# Fitting a nanobody to the helices of a sugar transporter subunit

An exposed helical surface poses a mixed chemical problem: a binder must cover greasy side chains while satisfying the polar groups between them. This site on subunit IIA of the PTS lactose/cellobiose transporter from Bacilli set valines and leucines among histidines, glutamines and charged residues. All structures and binding effects below were computed, and experiments might show otherwise.

Target sequence: MEASKNGADKLNELSMNILVHAGNARNFMVQGLQIVETENNYNKAEKLMDKAHKEIVVAHGLQTETLQKEAMGRSIRYSVLFCHAQDTLMTAQSEILIAKHLIKLCKSKSIKEKSDIHD

Starting nanobody: QVQLVESGGALVQPGGSLRLSCAASGFTADVLWARWYRQAPGKEREWVAGISYVTGNTKYEDSVKGRFTISRDDARNTVYLQMNSLKPEDTAVYYCAKLGLDENFRTSEYWGQGTQVTVSS

Predicted structure:
């Protein structure tokens, strides 16, 4: 009973920490996109995206600790919260990857427009 | 290119100690974890020890707890396995592995070639 409760508490804590870091990543991503929309400050936006990326690295590290237990042959219990955390991490990761490239694309087109004006 | 090179394997008497090293070069991704595995003749490769680069947490297979210690030196891009109180059952080829996460969030496992540890009198 004590070992089962402690295992459930740890999986929930891990799941919540993954959700926090994935949420932080999304928040930095949104801030980066908003900078592009309002200020055209691509360097600031890219720095915010670097912060978003680092949050994803932390979330992945937390996830791999659980996956390591399964790779060692130790079972983990089914958890809707852990499934939600993994889904949130993967969706945030996908959003951030796309946002990083969108910002680069906007920056590239901004430079081309300035060059065309001078010509 | 990523390269992992293990070293430090040797012939040692029971009760002895060895320190294995795993030096990495060409690694540009974020490292999530490093692990040591071993494979004895006629057996499947088994996990021995691991360290998280994100949390710093270490974990060990039950038969090596208290005898083996995993550590890292980021300045040298090197992971160590300190092996104490060695037993004949520890005889194996020891491999290091790292999981990297690249800038596009792709994970890749990298493996060294292995180093032989032999414990016998």
């Amino acid at each position: 009973m004590e070992a089962s409760k402690n295992g459930a508490d740890k999986l929930n804590e891990l799941s919540m920490n993954i959700l926090v870091h994935a949420g932080n990543a999304r928040n930095f991503m949104v801030q980066g996109l908003q900078i592009v929309e309002t200020e055209n400050n691509y360097n600031k936006a890219e720095k915010l995206m670097d912060k978003a990326h680092k949050e994803i690295v932390v979330a992945h590290g937390l996830q791999t600790e659980t996956l390591q237990k399964e790779a060692m042959g130790r079972s983990i219990r089914y958890s809707v919260l852990f499934c939600h955390a993994q889904d949130t991490l993967m969706t945030a990761q996908s959003e951030i990857l796309i946002a990083k490239h969108l910002i680069k694309l906007c920056k590239s087109k901004s430079i081309k427009e300035k060059s065309d004006i001078h010509d | 290119q990523v390269q992992l090179v293990e070293s430090g394997g040797a012939l040692v008497q029971p009760g002895g100690s060895l320190r294995l090293s795993c030096a990495a070069s060409g690694f540009t991704a974020d490292v999530l974890w490093a692990r040591w595995y071993r494979q004895a003749p006629g057996k499947e490769r088994e996990w021995v020890a691991g360290i998280s680069y994100v949390t710093g947490n270490t974990k060990y297979e039950d038969s090596v707890k208290g005898r083996f210690t995993i550590s890292r030196d980021d300045a040298r891009n090197t992971v160590y396995l300190q092996m104490n109180s060695l037993k004949p059952e520890d005889t194996a080829v020891y491999y290091c592995a790292k999981l990297g996460l690249d800038e596009n969030f792709r994970t890749s496992e990298y493996w060294g070639q292995g180093t032989q540890v032999t414990v016998s009198s």

Numbering ran sequentially along each chain, and residues belong to the binder unless marked as the target's. Each candidate was built from and compared with the baseline, the best design up to that point.

## The binding loops along the helical face

The first candidate combined D to Y at position 30, G to Y at 50 and F to W at 105. D30 had hydrogen-bonded to target H53, G50 had grazed target Q68, and F105 had rested against target H53, I56, Q93, I96 and L97. The mutations produced far weaker predicted binding. No reliable pose emerged, perhaps because the larger rings did not fit.

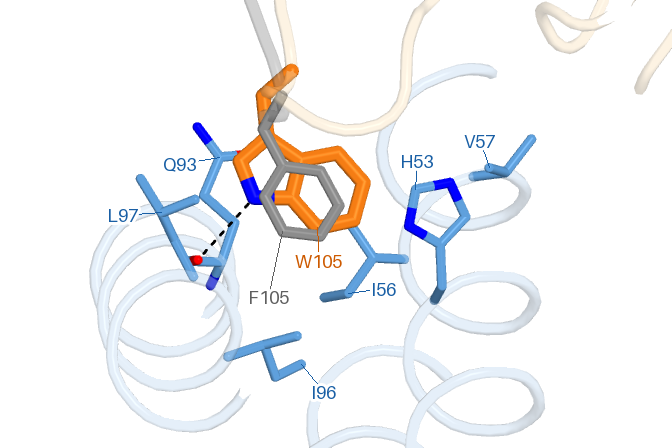
F to W at position 105 beside target H53, I56, Q93 and L97, with the old side chain gray, the new one orange and target residues blue. Dashes in these pictures mark polar contacts in a single prediction; the text counts only contacts that most of the models share.

Next came N to S at position 57, L to W at 99 and L to I at 101. N57 and L99 had brushed target E65 and T64 respectively, while L101 had covered target V57 and H60. The set was predicted to reduce affinity. W99 packed against target T64 and Q68, but L32 lost target H60, suggesting that added bulk shifted the fit.

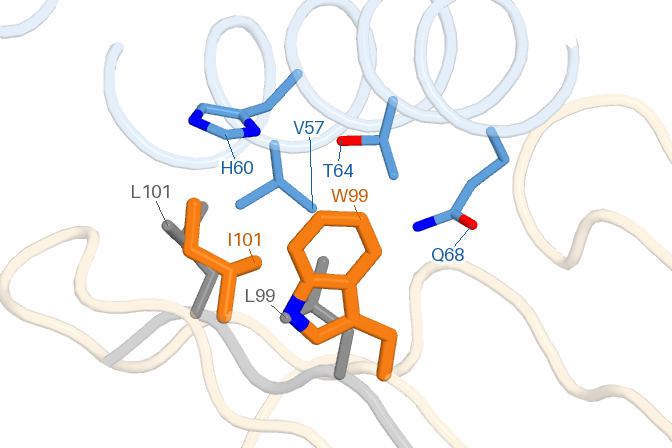
L to I at position 101 and L to W at 99, with target V57, H60, T64 and Q68.

K to Y at position 59 removed a positive charge near target K69, and L to Y at 101 put a ring where leucine had met target V57 and H60. This binder roughly matched the baseline in predicted affinity and was not kept. Y59 hydrogen-bonded to target E65, and Y101 to target H60 and Q93. These bonds may only have repaid the cost of displacing water.

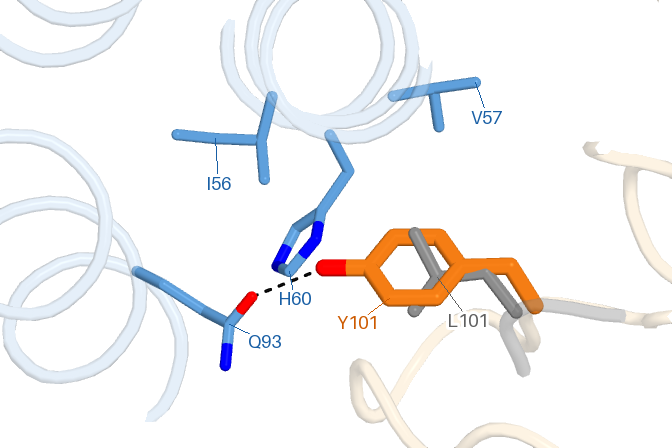
L to Y at position 101, with target I56, V57, H60 and Q93.

V to W at position 54 accompanied E to M at 103. V54 had lain against target V58 and G61, and E103 had made a backbone hydrogen bond with target K100. The computed consequence was greatly weakened binding. The pose was uncertain, but tryptophan may have been too large for so close an approach to the helix.

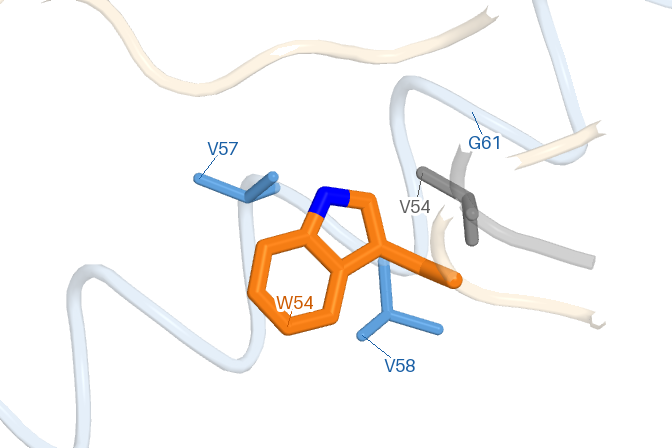
V to W at position 54, with target V57, V58 and G61.

## The middle of the helix, from target V57 to E65

L to I at position 101 was paired with T to Y at 107. L101 had touched target V57 and H60, whereas T107 had no lasting partner. Incorporating both boosted predicted affinity, and this became the baseline. I101 kept the leucine's contacts, while Y107 packed against target H60 and T64 and hydrogen-bonded to target H60 and Q63. Tyrosine's reach plausibly helped, although neither mutation was tested alone.

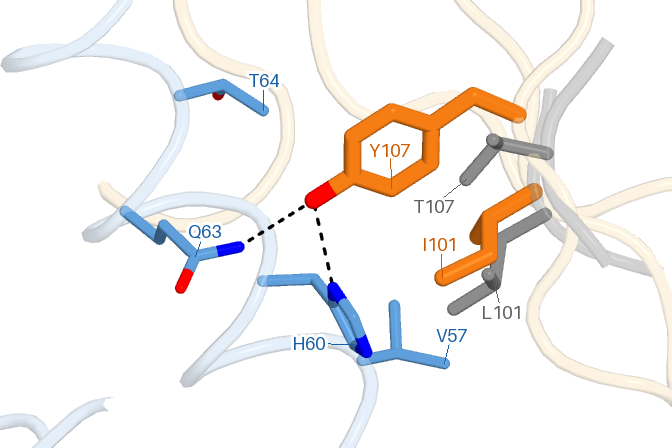
L to I at position 101 and T to Y at 107, with target V57, H60, Q63 and T64.

T to I at position 55 and E to N at 103 altered residues that now only skimmed the target, the former at L62 and E65, the latter at H53, L97 and K100. The prediction was approximate parity, so the baseline stayed. I55 settled against target L62 and E65, apparently to little benefit, and N103 remained peripheral.

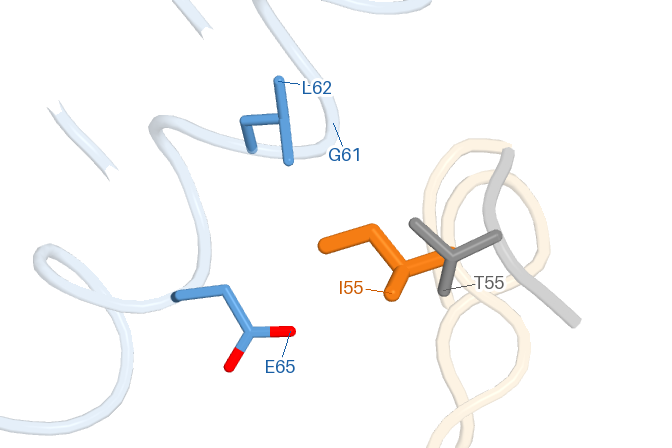
T to I at position 55, with target G61, L62 and E65.

## CDR3 and the edges of the site

I to S at position 101 came with F to Y at 105. I101 had covered target V57 and H60, and F105 target H53, I56, Q93 and L97. The pair produced much weaker modelled binding, without a trustworthy pose. Both mutations added hydroxyls where nonpolar packing was probably needed.

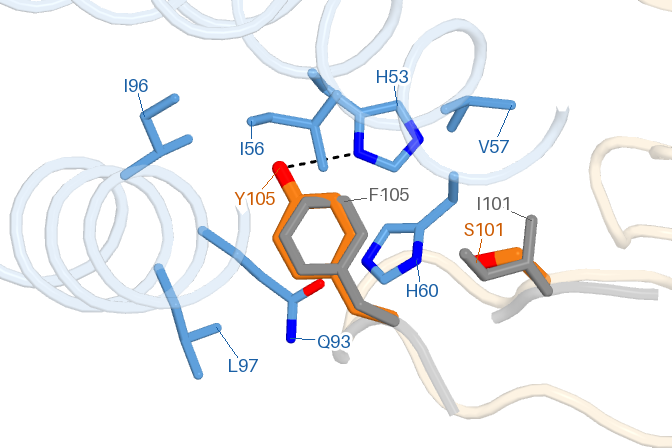
F to Y at position 105 and I to S at 101, with target H53, I56, V57, H60, Q93 and L97.

Another candidate carried N to D at position 104, R to G at 106 and Y to P at 107. N104 had grazed target L97, R106 had no stable contact, and Y107 had engaged target H60, Q63 and T64. The set was computed to be strongly affinity-reducing. It could not be placed reliably; glycine and proline may have reshaped the loop as the ring was lost.

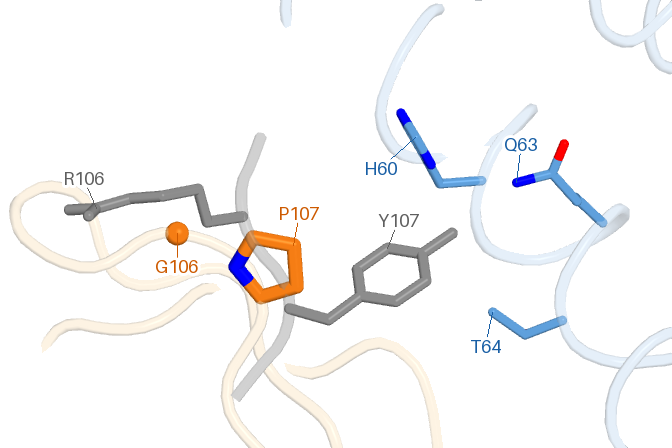
Y to P at position 107 and R to G at 106, laid onto the earlier design's pose beside target H60, Q63 and T64.

S to K at position 52, N to F at 104 and Y to Q at 107 replaced that same tyrosine and light contacts with target E65 (S52) and L97 (N104). This binder was predicted to perform about like the baseline, which was retained. Q107 kept a hydrogen bond to target H60, and K52 formed a salt bridge with target E65, possibly offsetting the lost ring.

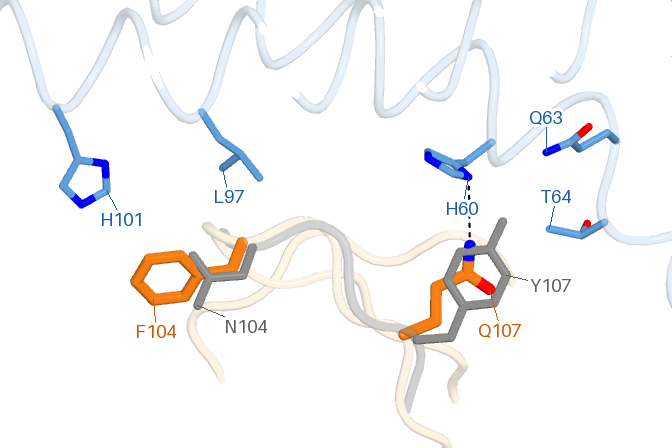
Y to Q at position 107 and N to F at 104, with target H60, Q63, T64 and L97.

A to L at position 29 joined N to D at 104. A29 had no persistent contact, and N104 had brushed target L97. The predicted consequence was strengthened binding, and both were carried forward. L29 found no steady partner and D104 only skimmed target Q93 and L97, so the contacts did not explain the gain.

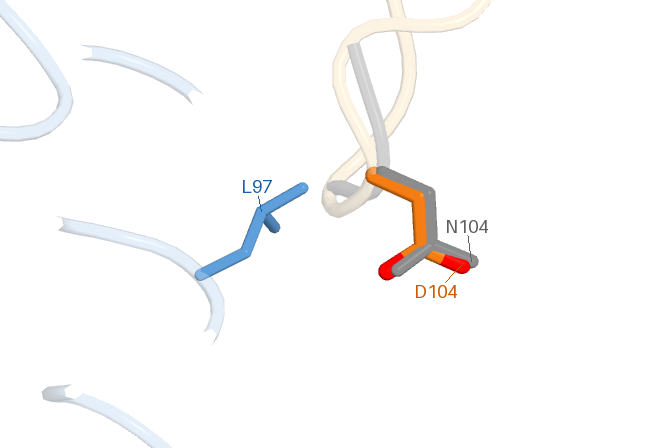
N to D at position 104, with target L97.

G to A at position 100, S to H at 108 and E to D at 109 changed residues without steady target contacts. Incorporating them raised computed affinity and gave a new baseline. They still lacked partners, but W33 gained a hydrogen bond to the backbone of target G61 and packing against target E65 and Q68. An indirect effect through loop shape was plausible.

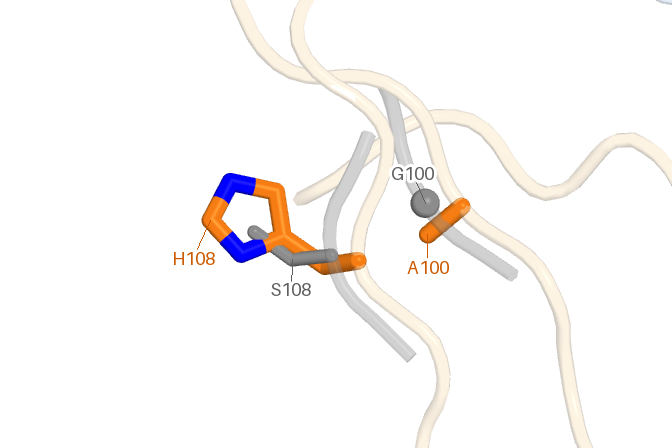
G to A at position 100 and S to H at 108, with no target residue near enough to draw.

## Contacts around target H60, T64 and Q68

N to S at position 57 changed an unengaged residue, while Y to P at 107 changed the partner of target H60, Q63 and T64. The variant showed a large predicted affinity loss. P107 held no contact, and R35 and W47 lost their hydrogen bonds to target Q68, suggesting that the disturbance spread along the helix.

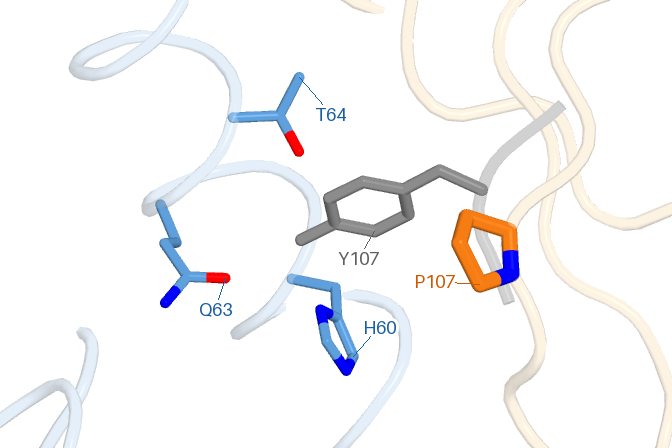
Y to P at position 107, with target H60, Q63 and T64.

D to N at position 104, which had grazed target L97, was combined with Y to E at 107, replacing the same tyrosine. This produced far weaker predicted binding. N104 packed against target L97 and E107 still bonded to target H60, but its position no longer engaged target Q63 or T64, and R35 lost target Q68. Those losses may have outweighed the gains.

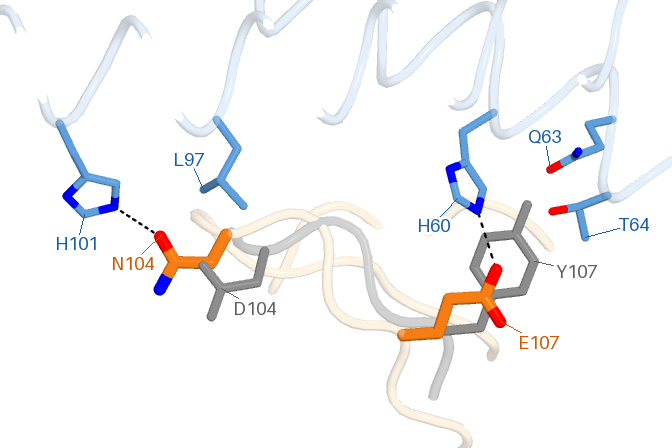
Y to E at position 107 and D to N at 104, with target H60, Q63, T64 and L97.

The next mutations were L to G at position 99, F to R at 105 and Y to R at 107. L99 had leaned on target T64, F105 on the patch around target I56 and L97, and Y107 on target H60 and T64. The set was predicted to be sharply affinity-reducing and gave no dependable pose. Exchanging rings for flexible cations probably sacrificed packing.

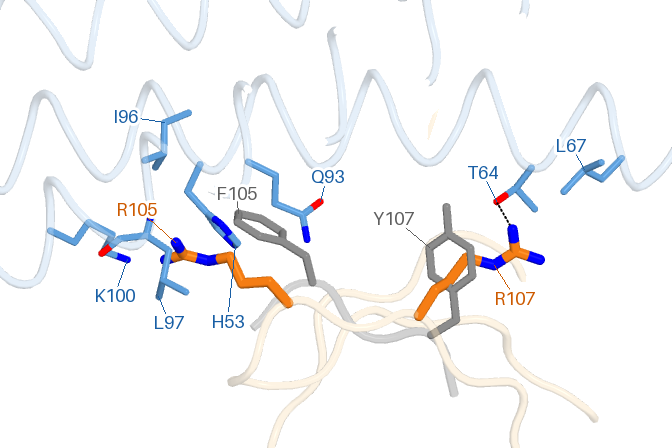
F to R at position 105 and Y to R at 107, with target H53, T64, Q93 and L97.

V to L at position 54, I to L at 101 and Y to F at 107 followed. V54 had met target V58 and G61, I101 target V57 and H60, and Y107 target H60, Q63 and T64. This binder fell far below the baseline in modelled affinity. Both leucines kept the earlier contacts, but F107 retained only packing against target H60, and W33 lost its bond to target G61. The missing hydroxyl was one possible cause.

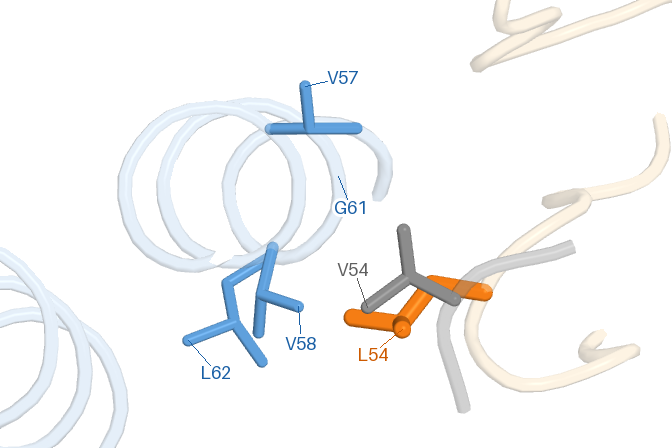
V to L at position 54, with target V57, V58, G61 and L62.

R to K at position 35, L to I at 99 and I to V at 101 altered, respectively, a hydrogen bond to target Q68, packing against target T64 and cover over target V57 and H60. The expected consequence was much weaker binding. K35 and I99 made only glancing contact, and V101 lost target H60. Similar chemistry apparently could not replace reach and shape.

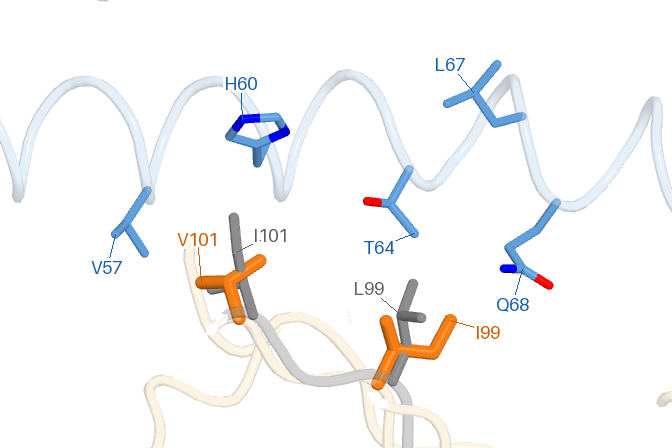
I to V at position 101 and L to I at 99, with target V57, H60, T64 and Q68.

L to D at position 29, which had no steady partner, came with Y to T at 107, which had engaged target H60, Q63 and T64. Incorporating them greatly reduced predicted affinity. Neither new residue held the target, and W33 and R35 lost their hydrogen bonds, consistent with tyrosine having helped seat the wider interface.

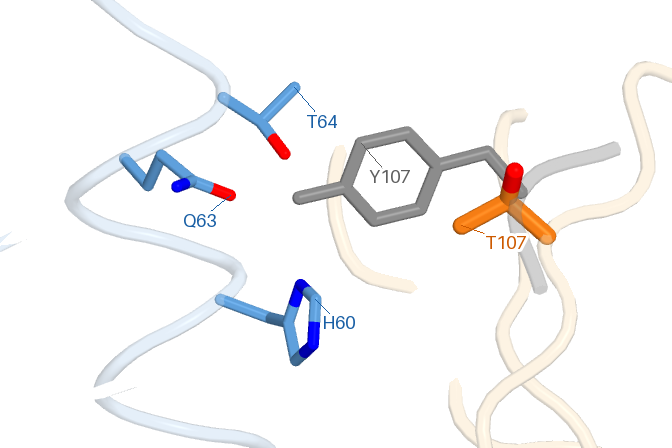
Y to T at position 107, with target H60, Q63 and T64.

## The whole interface

The best design, predicted to bind far better than the start, carried the new residues L29, A100, I101, D104, Y107, H108 and D109.

Its sequence: QVQLVESGGALVQPGGSLRLSCAASGFTLDVLWARWYRQAPGKEREWVAGISYVTGNTKYEDSVKGRFTISRDDARNTVYLQMNSLKPEDTAVYYCAKLAIDEDFRYHDYWGQGTQVTVSS

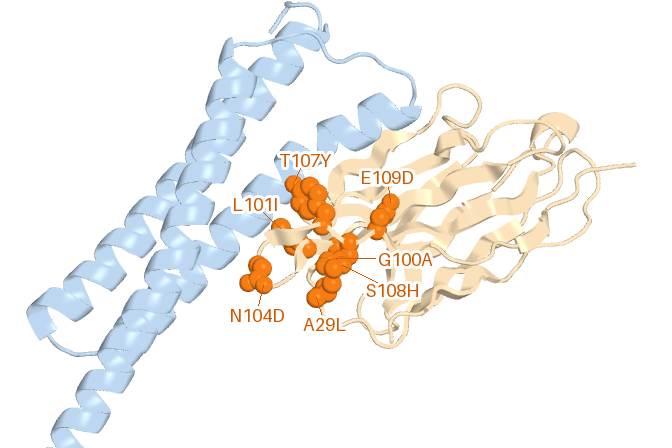
The final complex, with the target pale blue, the binder pale orange and side chains that differ from the start as orange spheres.

The predictions favored phenylalanine at 105 against target H53, I56, Q93 and L97, a hydrophobic residue at 101 long enough to span target V57 and H60, and tyrosine at 107 for both packing and hydrogen bonds around target H60, Q63 and T64. Compact V54 lay over target G61 and L99 against target T64. W33, R35 and W47 supplied hydrogen bonds, while K59 and D62 formed salt bridges with target E65 and R74.

The predictions disfavored candidates with tryptophan at 54 or 99, larger or more polar residues at 105, or shorter ones at 35 and 101. Replacing Y107 was tolerated only with glutamine, alongside K52 and F104. Because mutations always came in groups, each of these preferences remained an inference.